# A nanobody interface on an Actinomycetota cupin domain-containing protein

Target, a cupin domain-containing protein from Actinomycetota: MKSVNLGDVAAGECAAAADHPQGRTTRRVHGADGQAIRQVLVTLRDGGALADHENPGDASLLVLRGRVRVEAGDDVWEGGEGDFLVIPDRRHNLRARGDAAVLLSFARVRPAPVGPEGA

Starting nanobody: QVKLEESGGGSVQAGGSLRLSCAASGHISDDSVMGWFRQVPGKEREGVARISRNGYIRWYADSVRDRFTISQDNAKNTVYLQMNSLKLEDTAIYYCTLGDDMFADRPGDYKVWGQGTQVTVSS

Backbone model:
């Protein structure tokens, strides 16, 4: 069995994020090929952001360090350490307030084939 | 060294459909994102759609989100852009792109670009 303290990892990754041109780091915590659960640690320096995006729907966010703000249309959520958000199935962004770290948890969705399968 | 092979462009009448394909050769990180930008000559490149290999990111520009669908076949390292209900303003050169950060957004965030494929929509 393998374990890691995500609080300790987030602290180290936040320090590393300050040196990145984009002001963030992304580190896979869990989710090798063939595994259903995917977990990615994202750290952001103060003022760092993830631009607008969507996900296919089955995802959550846990704040491990600092504070973040999520906007989805007119809806706004702010959270700090220990706060948990079910990510909406629509366009949203994320912004850090101070150095922050979040754990994104999601399942790889295998959509039904819609294109020319076997073509 | 990753290369992108684009296909599927061409000419179509307004209201028609086209399907673009882009295959990556070489190793692709699970945290990577692939997608499409388009460019009308004399204008800046604009994002069209993108999808991350790990399944977390799917994004469409507002102008296409009800008409275009991005999908992927990770076993083939290939993404597809189904373009339905095409309009004259969709005429552009479409570039497949690859970023090694699933949160890539601006053109400068993308490390690999295809050579581009022309899409022409006529009335």

## The site

The site combines nonpolar strand residues of the target (Val40, Leu50, Leu104, Phe106) with several arginines (Arg24, Arg28, Arg38, Arg91, Arg108) and loops bearing Gln22, Asp33, His53 and Glu54. The nanobody meets it with all three CDR loops and part of its framework. Numbering is sequential along each chain and follows no antibody scheme.

All structures and outcomes here are computed predictions, not laboratory measurements. Each candidate is built on and compared with the baseline, the best design up to that point.

## CDR2 and the central strands

In the Y56L, D109R candidate, the predicted interaction is weakened. Binder Tyr56 packs against target Ala59, Ile87, Leu104 and Phe106, while binder Asp109 grazes target Gln22. The candidate has no reliable pose. A smaller side chain at 56 or a positive charge approaching target Arg24 could be responsible.

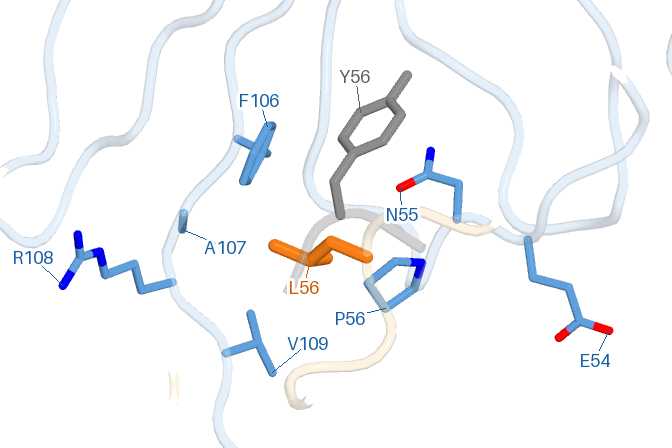
Y56L near target Pro56, Phe106 and Arg108, with the old side chain gray, the new one orange and target residues blue. Throughout, dashed lines are the polar contacts of just the one model drawn; the text follows the consensus of the predictions, so the two can differ.

I57R with W59E, placed in the baseline, shifts predicted binding unfavorably. Binder Ile57 rests on target His53, and binder Trp59 lightly contacts target Asp52, His53 and Arg91. No dependable pose results, perhaps because both mutations put charge where hydrophobic side chains lie against the target.

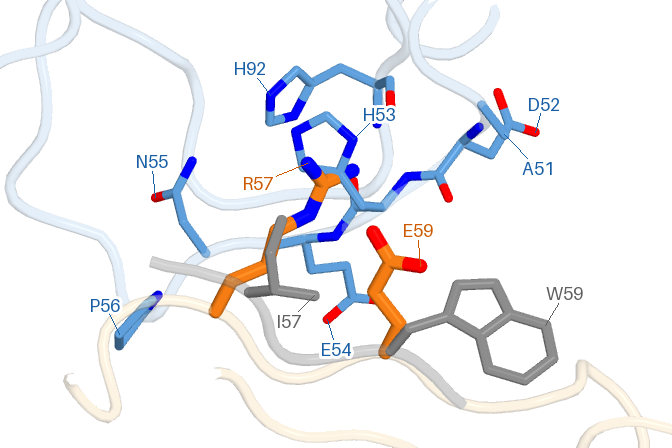
I57R and W59E, overlaid on the baseline pose, near target Asp52, His53 and Glu54.

For G55K with Y56G, the prediction is likely worse binding. Binder Gly55, which just reaches target Pro56, gains a long cationic side chain, while its neighbor loses the ring that covers target Leu104 and Phe106. Either change could explain the uncertain placement.

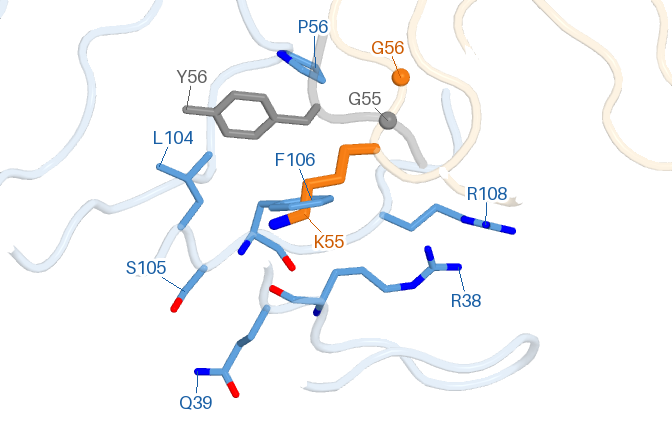
G55K and Y56G, overlaid on the baseline pose, near target Pro56, Leu104 and Phe106.

## CDR3, CDR1 and the target's arginines

Under D101R, predicted binding is worse. Binder Asp101 in CDR3 forms a salt bridge with target Arg24, and the candidate cannot be placed with confidence. As the only mutation, the charge reversal accounts for the decline, plausibly by turning attraction into repulsion.

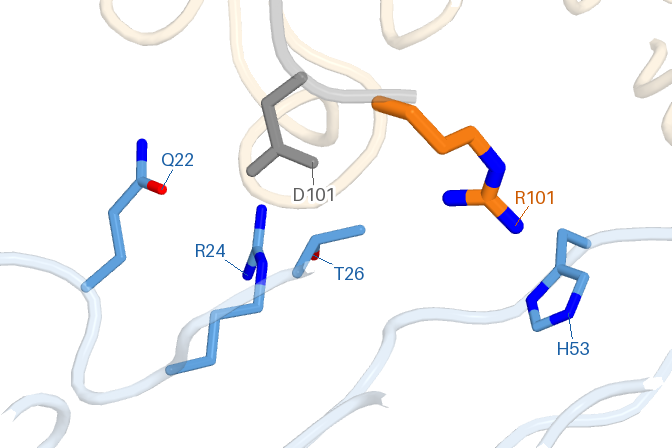
D101R, overlaid on the baseline pose, near target Gln22, Arg24 and Thr26.

With D30Y and R58H in place, the modelled binder appears to underperform the baseline. Binder Asp30 in CDR1 pairs with target Arg38 and Arg108, despite lying near target Asp33, and tyrosine cannot form those salt bridges. Binder Arg58 makes a backbone-to-backbone hydrogen bond with target Glu54, which histidine could in principle keep. The pose is unresolved, and the two effects cannot be separated.

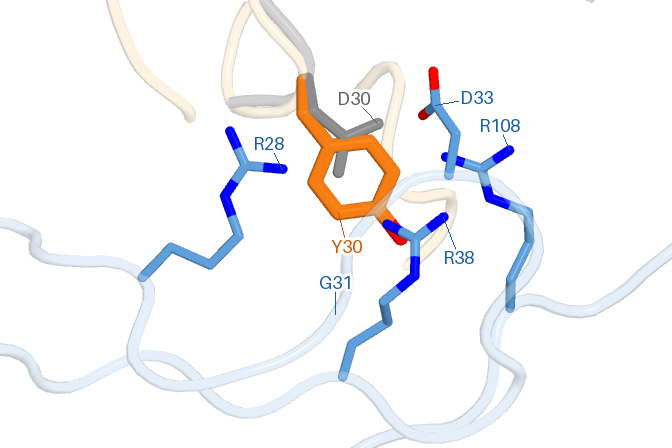
D30Y, overlaid on the baseline pose, near target Asp33, Arg38 and Arg108.

With D109E, predicted affinity will probably increase. Binder Asp109 only brushes target Gln22, whereas Glu109 packs against it and forms a salt bridge with target Arg24. The extra methylene presumably brings the same charge within reach. This candidate becomes the baseline.

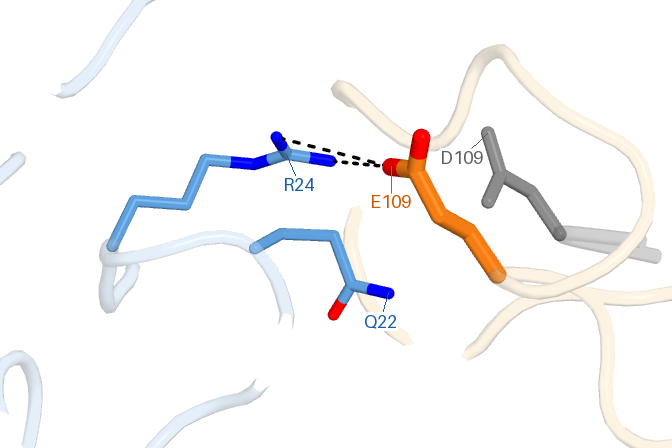
D109E beside target Gln22 and Arg24.

In the G55A, M102E candidate, the predicted interaction is strengthened. Binder Met102 packs on target Val40, while Glu102 instead forms a salt bridge with target Arg38. Binder Ala55 makes only glancing contact with target Pro56 and Val109. Nearby, binder Asp30 trades target Arg108 for Arg28 and gains a hydrogen bond to the backbone of target Asp33, and binder Asn54 leaves target Phe106. This comparison alone credits neither mutation, and both are carried forward.

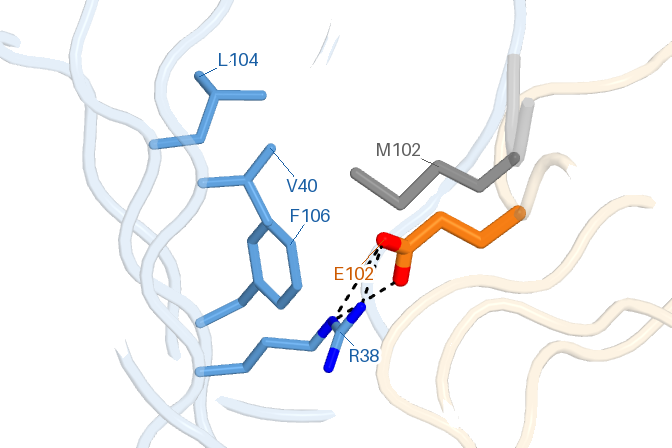
M102E near target Arg38, Val40, Leu104 and Phe106.

## The loops around target Asp33 and Gln22

Adding R53K and R106L to the baseline shifts predicted binding very unfavorably. Binder Arg53 packs and forms a salt bridge with target Asp33, but Lys53 holds no stable contact, and binder Asp30 also loses its hold on that residue. Binder Leu106 packs on target Pro21 and Gln22, where Arg106 hardly reaches. The loss around target Asp33 seems to outweigh this new packing.

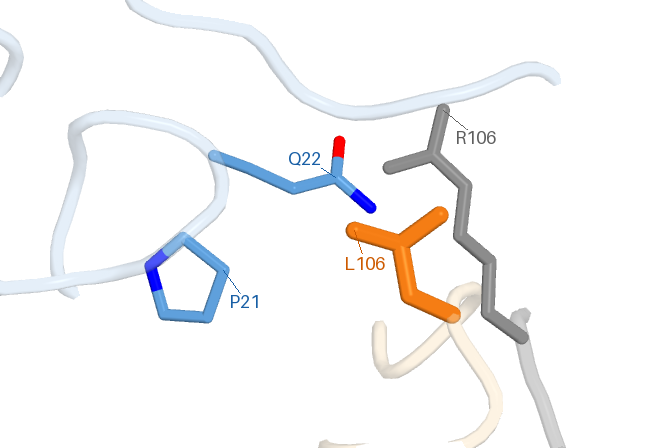
R106L beside target Pro21 and Gln22.

The prediction for D31N with R106K is likely much worse binding. Binder Asp31 forms a salt bridge with target Arg38, which neutral asparagine cannot reproduce. Position 106 of the binder, at the fringe near target Gln22, keeps its charge. No reliable pose emerges, and the neutralized aspartate is the more plausible, though unproven, cause.

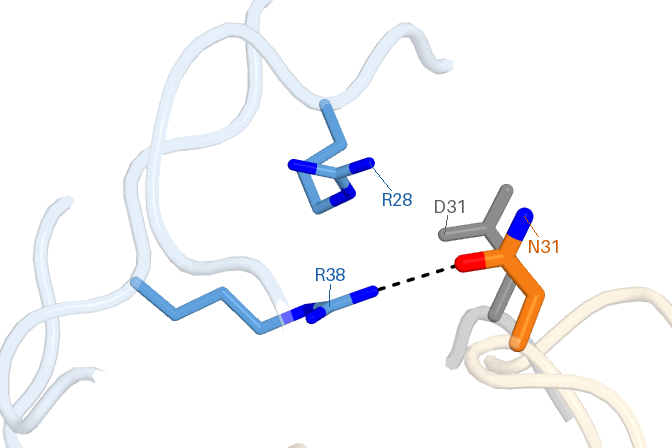
D31N near target Arg28 and Arg38.

Under A55G, predicted binding is far worse. Both binder residues only skim target Pro56, so direct contacts explain little. Elsewhere, binder Asp30 switches from target Arg28 to Arg38, and binder Asp30 and Arg53 lose contacts with target Asp33. In this background, alanine may steady CDR2, and Glu102 without it does not sustain the earlier gain.

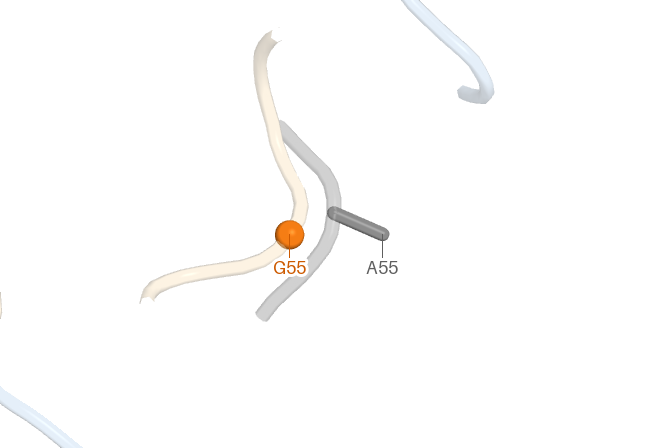
A55G, with no target residue close enough to be drawn.

With Y56E and E102G in place, the modelled binder appears to fall far below the baseline. Binder Tyr56 now packs on target Arg38, Phe106, Ala107 and Arg108 and hydrogen-bonds to the backbone of target Gln35. Glutamate lacks that broad ring, and glycine removes the salt bridge from binder Glu102 to target Arg38. Either loss could leave the pose undefined, as it is here.

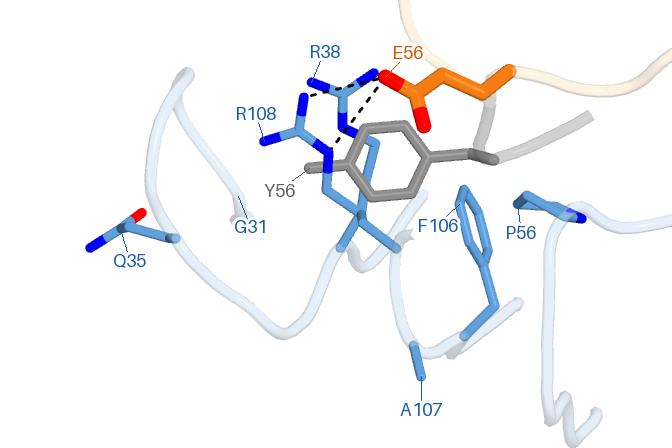
Y56E near target Gln35, Arg38, Phe106 and Arg108.

With N54F and A55G, predicted affinity will probably increase. Binder Asn54 hydrogen-bonds to target Asp33 and packs on Arg108, while Phe54 packs across target Asp33, Gly34 and Arg108. Binder Gly55 still scarcely meets the target, and binder Asp30 loses its salt bridge to target Arg28. Because A55G alone is strongly unfavorable, the gain points to Phe54, whose wider packing may make alanine dispensable. Both mutations enter the baseline.

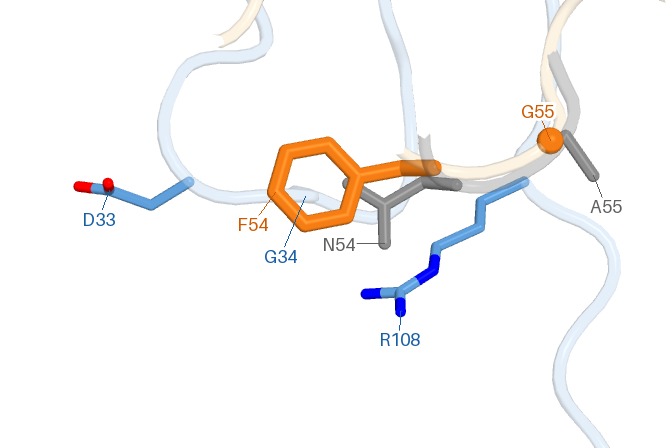
N54F and A55G near target Asp33, Gly34 and Arg108.

## CDR3 and the nonpolar patch

In the F54W, F103L candidate, the predicted interaction is greatly weakened. Binder Phe103 sits against target Thr26, Leu50, His53, Leu104 and Phe106. Leucine may underfill that patch, or tryptophan at binder position 54 may crowd target Asp33, Gly34 and Arg108. There is no trustworthy pose to distinguish these explanations.

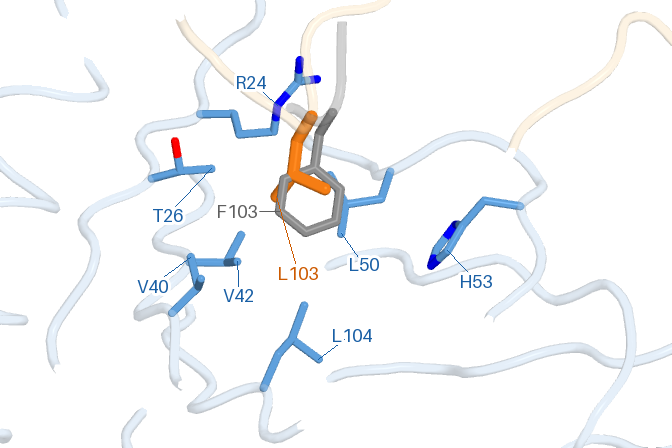
F103L near target Thr26, Leu50, His53 and Leu104.

D31E with F103L, placed in the baseline, shifts predicted binding sharply for the worse. Binder Asp31 now bridges target Arg28 and Arg38, and glutamate keeps the charge but alters its reach. The pose is again uncertain. The recurrence of Leu103 casts suspicion on the missing ring without isolating it.

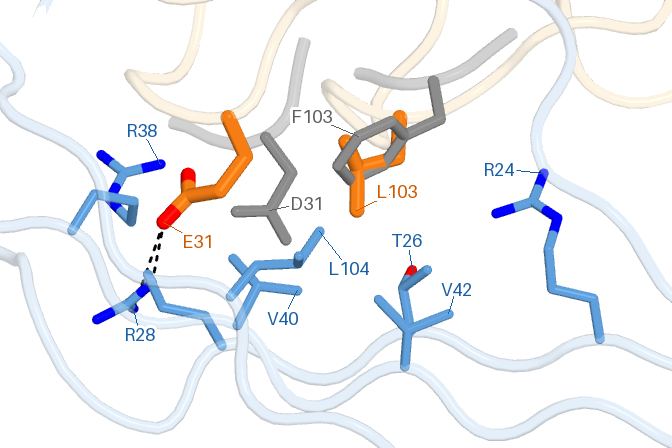
F103L and D31E near target Arg28, Arg38, Val40 and Leu104.

For D31A with F103S, the prediction is likely far worse binding. Alanine removes the binder's carboxylate between target Arg28 and Arg38, and small, polar serine can cover little of target Leu50, Leu104 and Phe106. Both losses may contribute to the lack of a credible pose.

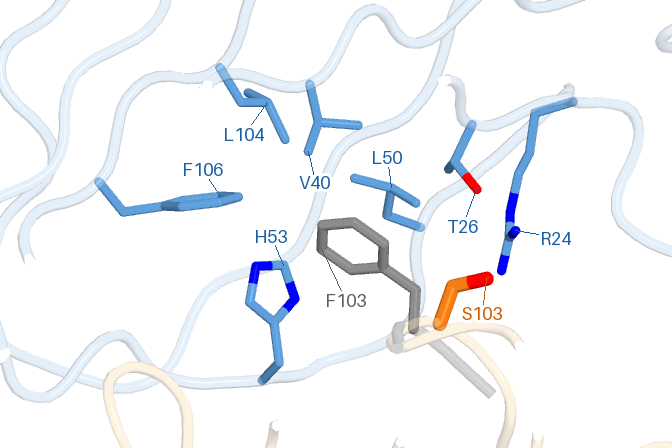
F103S, overlaid on the baseline pose, near target Leu50, Leu104 and Phe106.

Under Y56F with F103S, predicted binding is much worse. Binder Phe56 retains the ring but lacks the hydroxyl that can hydrogen-bond to the backbone of target Gln35. Binder Ser103 again gives up the aromatic contact with the patch. No pose is well supported, and the hydroxyl's own contribution remains unknown.

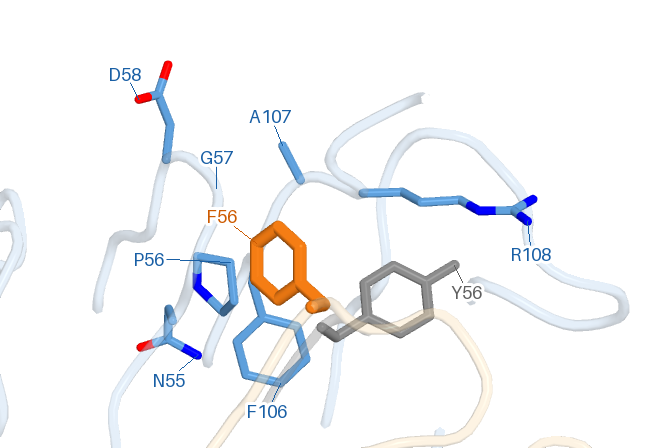
Y56F, overlaid on the baseline pose, near target Pro56, Phe106 and Arg108.

## The assembled interface

The best design carries N54F, M102E and D109E, with position 55 back at glycine. Its interface is confidently modelled, and its predicted binding is far better than that of the starting nanobody.

Best design: QVKLEESGGGSVQAGGSLRLSCAASGHISDDSVMGWFRQVPGKEREGVARISRFGYIRWYADSVRDRFTISQDNAKNTVYLQMNSLKLEDTAIYYCTLGDDEFADRPGEYKVWGQGTQVTVSS

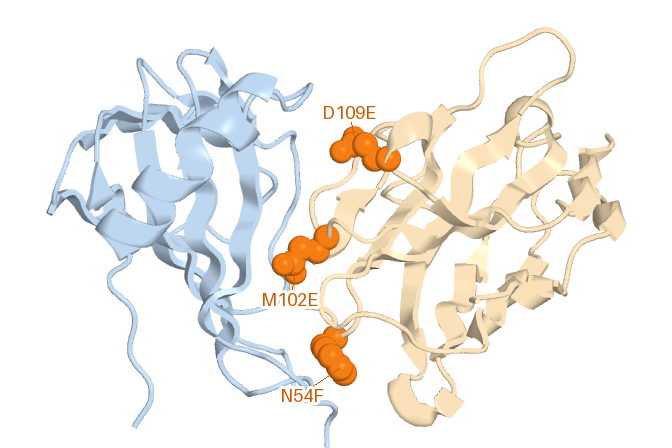
The complete complex, with the target pale blue, the binder pale orange and side chains that differ from the start shown as orange spheres.

The predictions favor acidic binder residues facing the target's arginines: Asp101 at Arg24, Asp31 at Arg28 and Arg38, and Glu102 at Arg38. Glutamate is preferred to aspartate at binder position 109, although in the best design it hydrogen-bonds to target Gln22 and no longer pairs with Arg24. The framework retains salt bridges from binder Asp62 to target Arg91 and from binder Arg65 to target Glu54.

They also favor aromatic binder residues at three places: Phe54 against target Asp33, Gly34 and Arg108, Tyr56 against target Phe106 and its neighbors, and Phe103 on the patch around target Leu50 and Leu104. Every candidate replacing Tyr56 or Phe103 fares worse, though always alongside a second mutation.

The clearest changes to avoid are a positive charge at binder position 101 and glycine at 55 when Asn54 and Glu102 are present. Paired mutations also suggest caution over neutralizing binder Asp30 or Asp31, replacing Arg53 with lysine, or introducing charge at Ile57 and Trp59.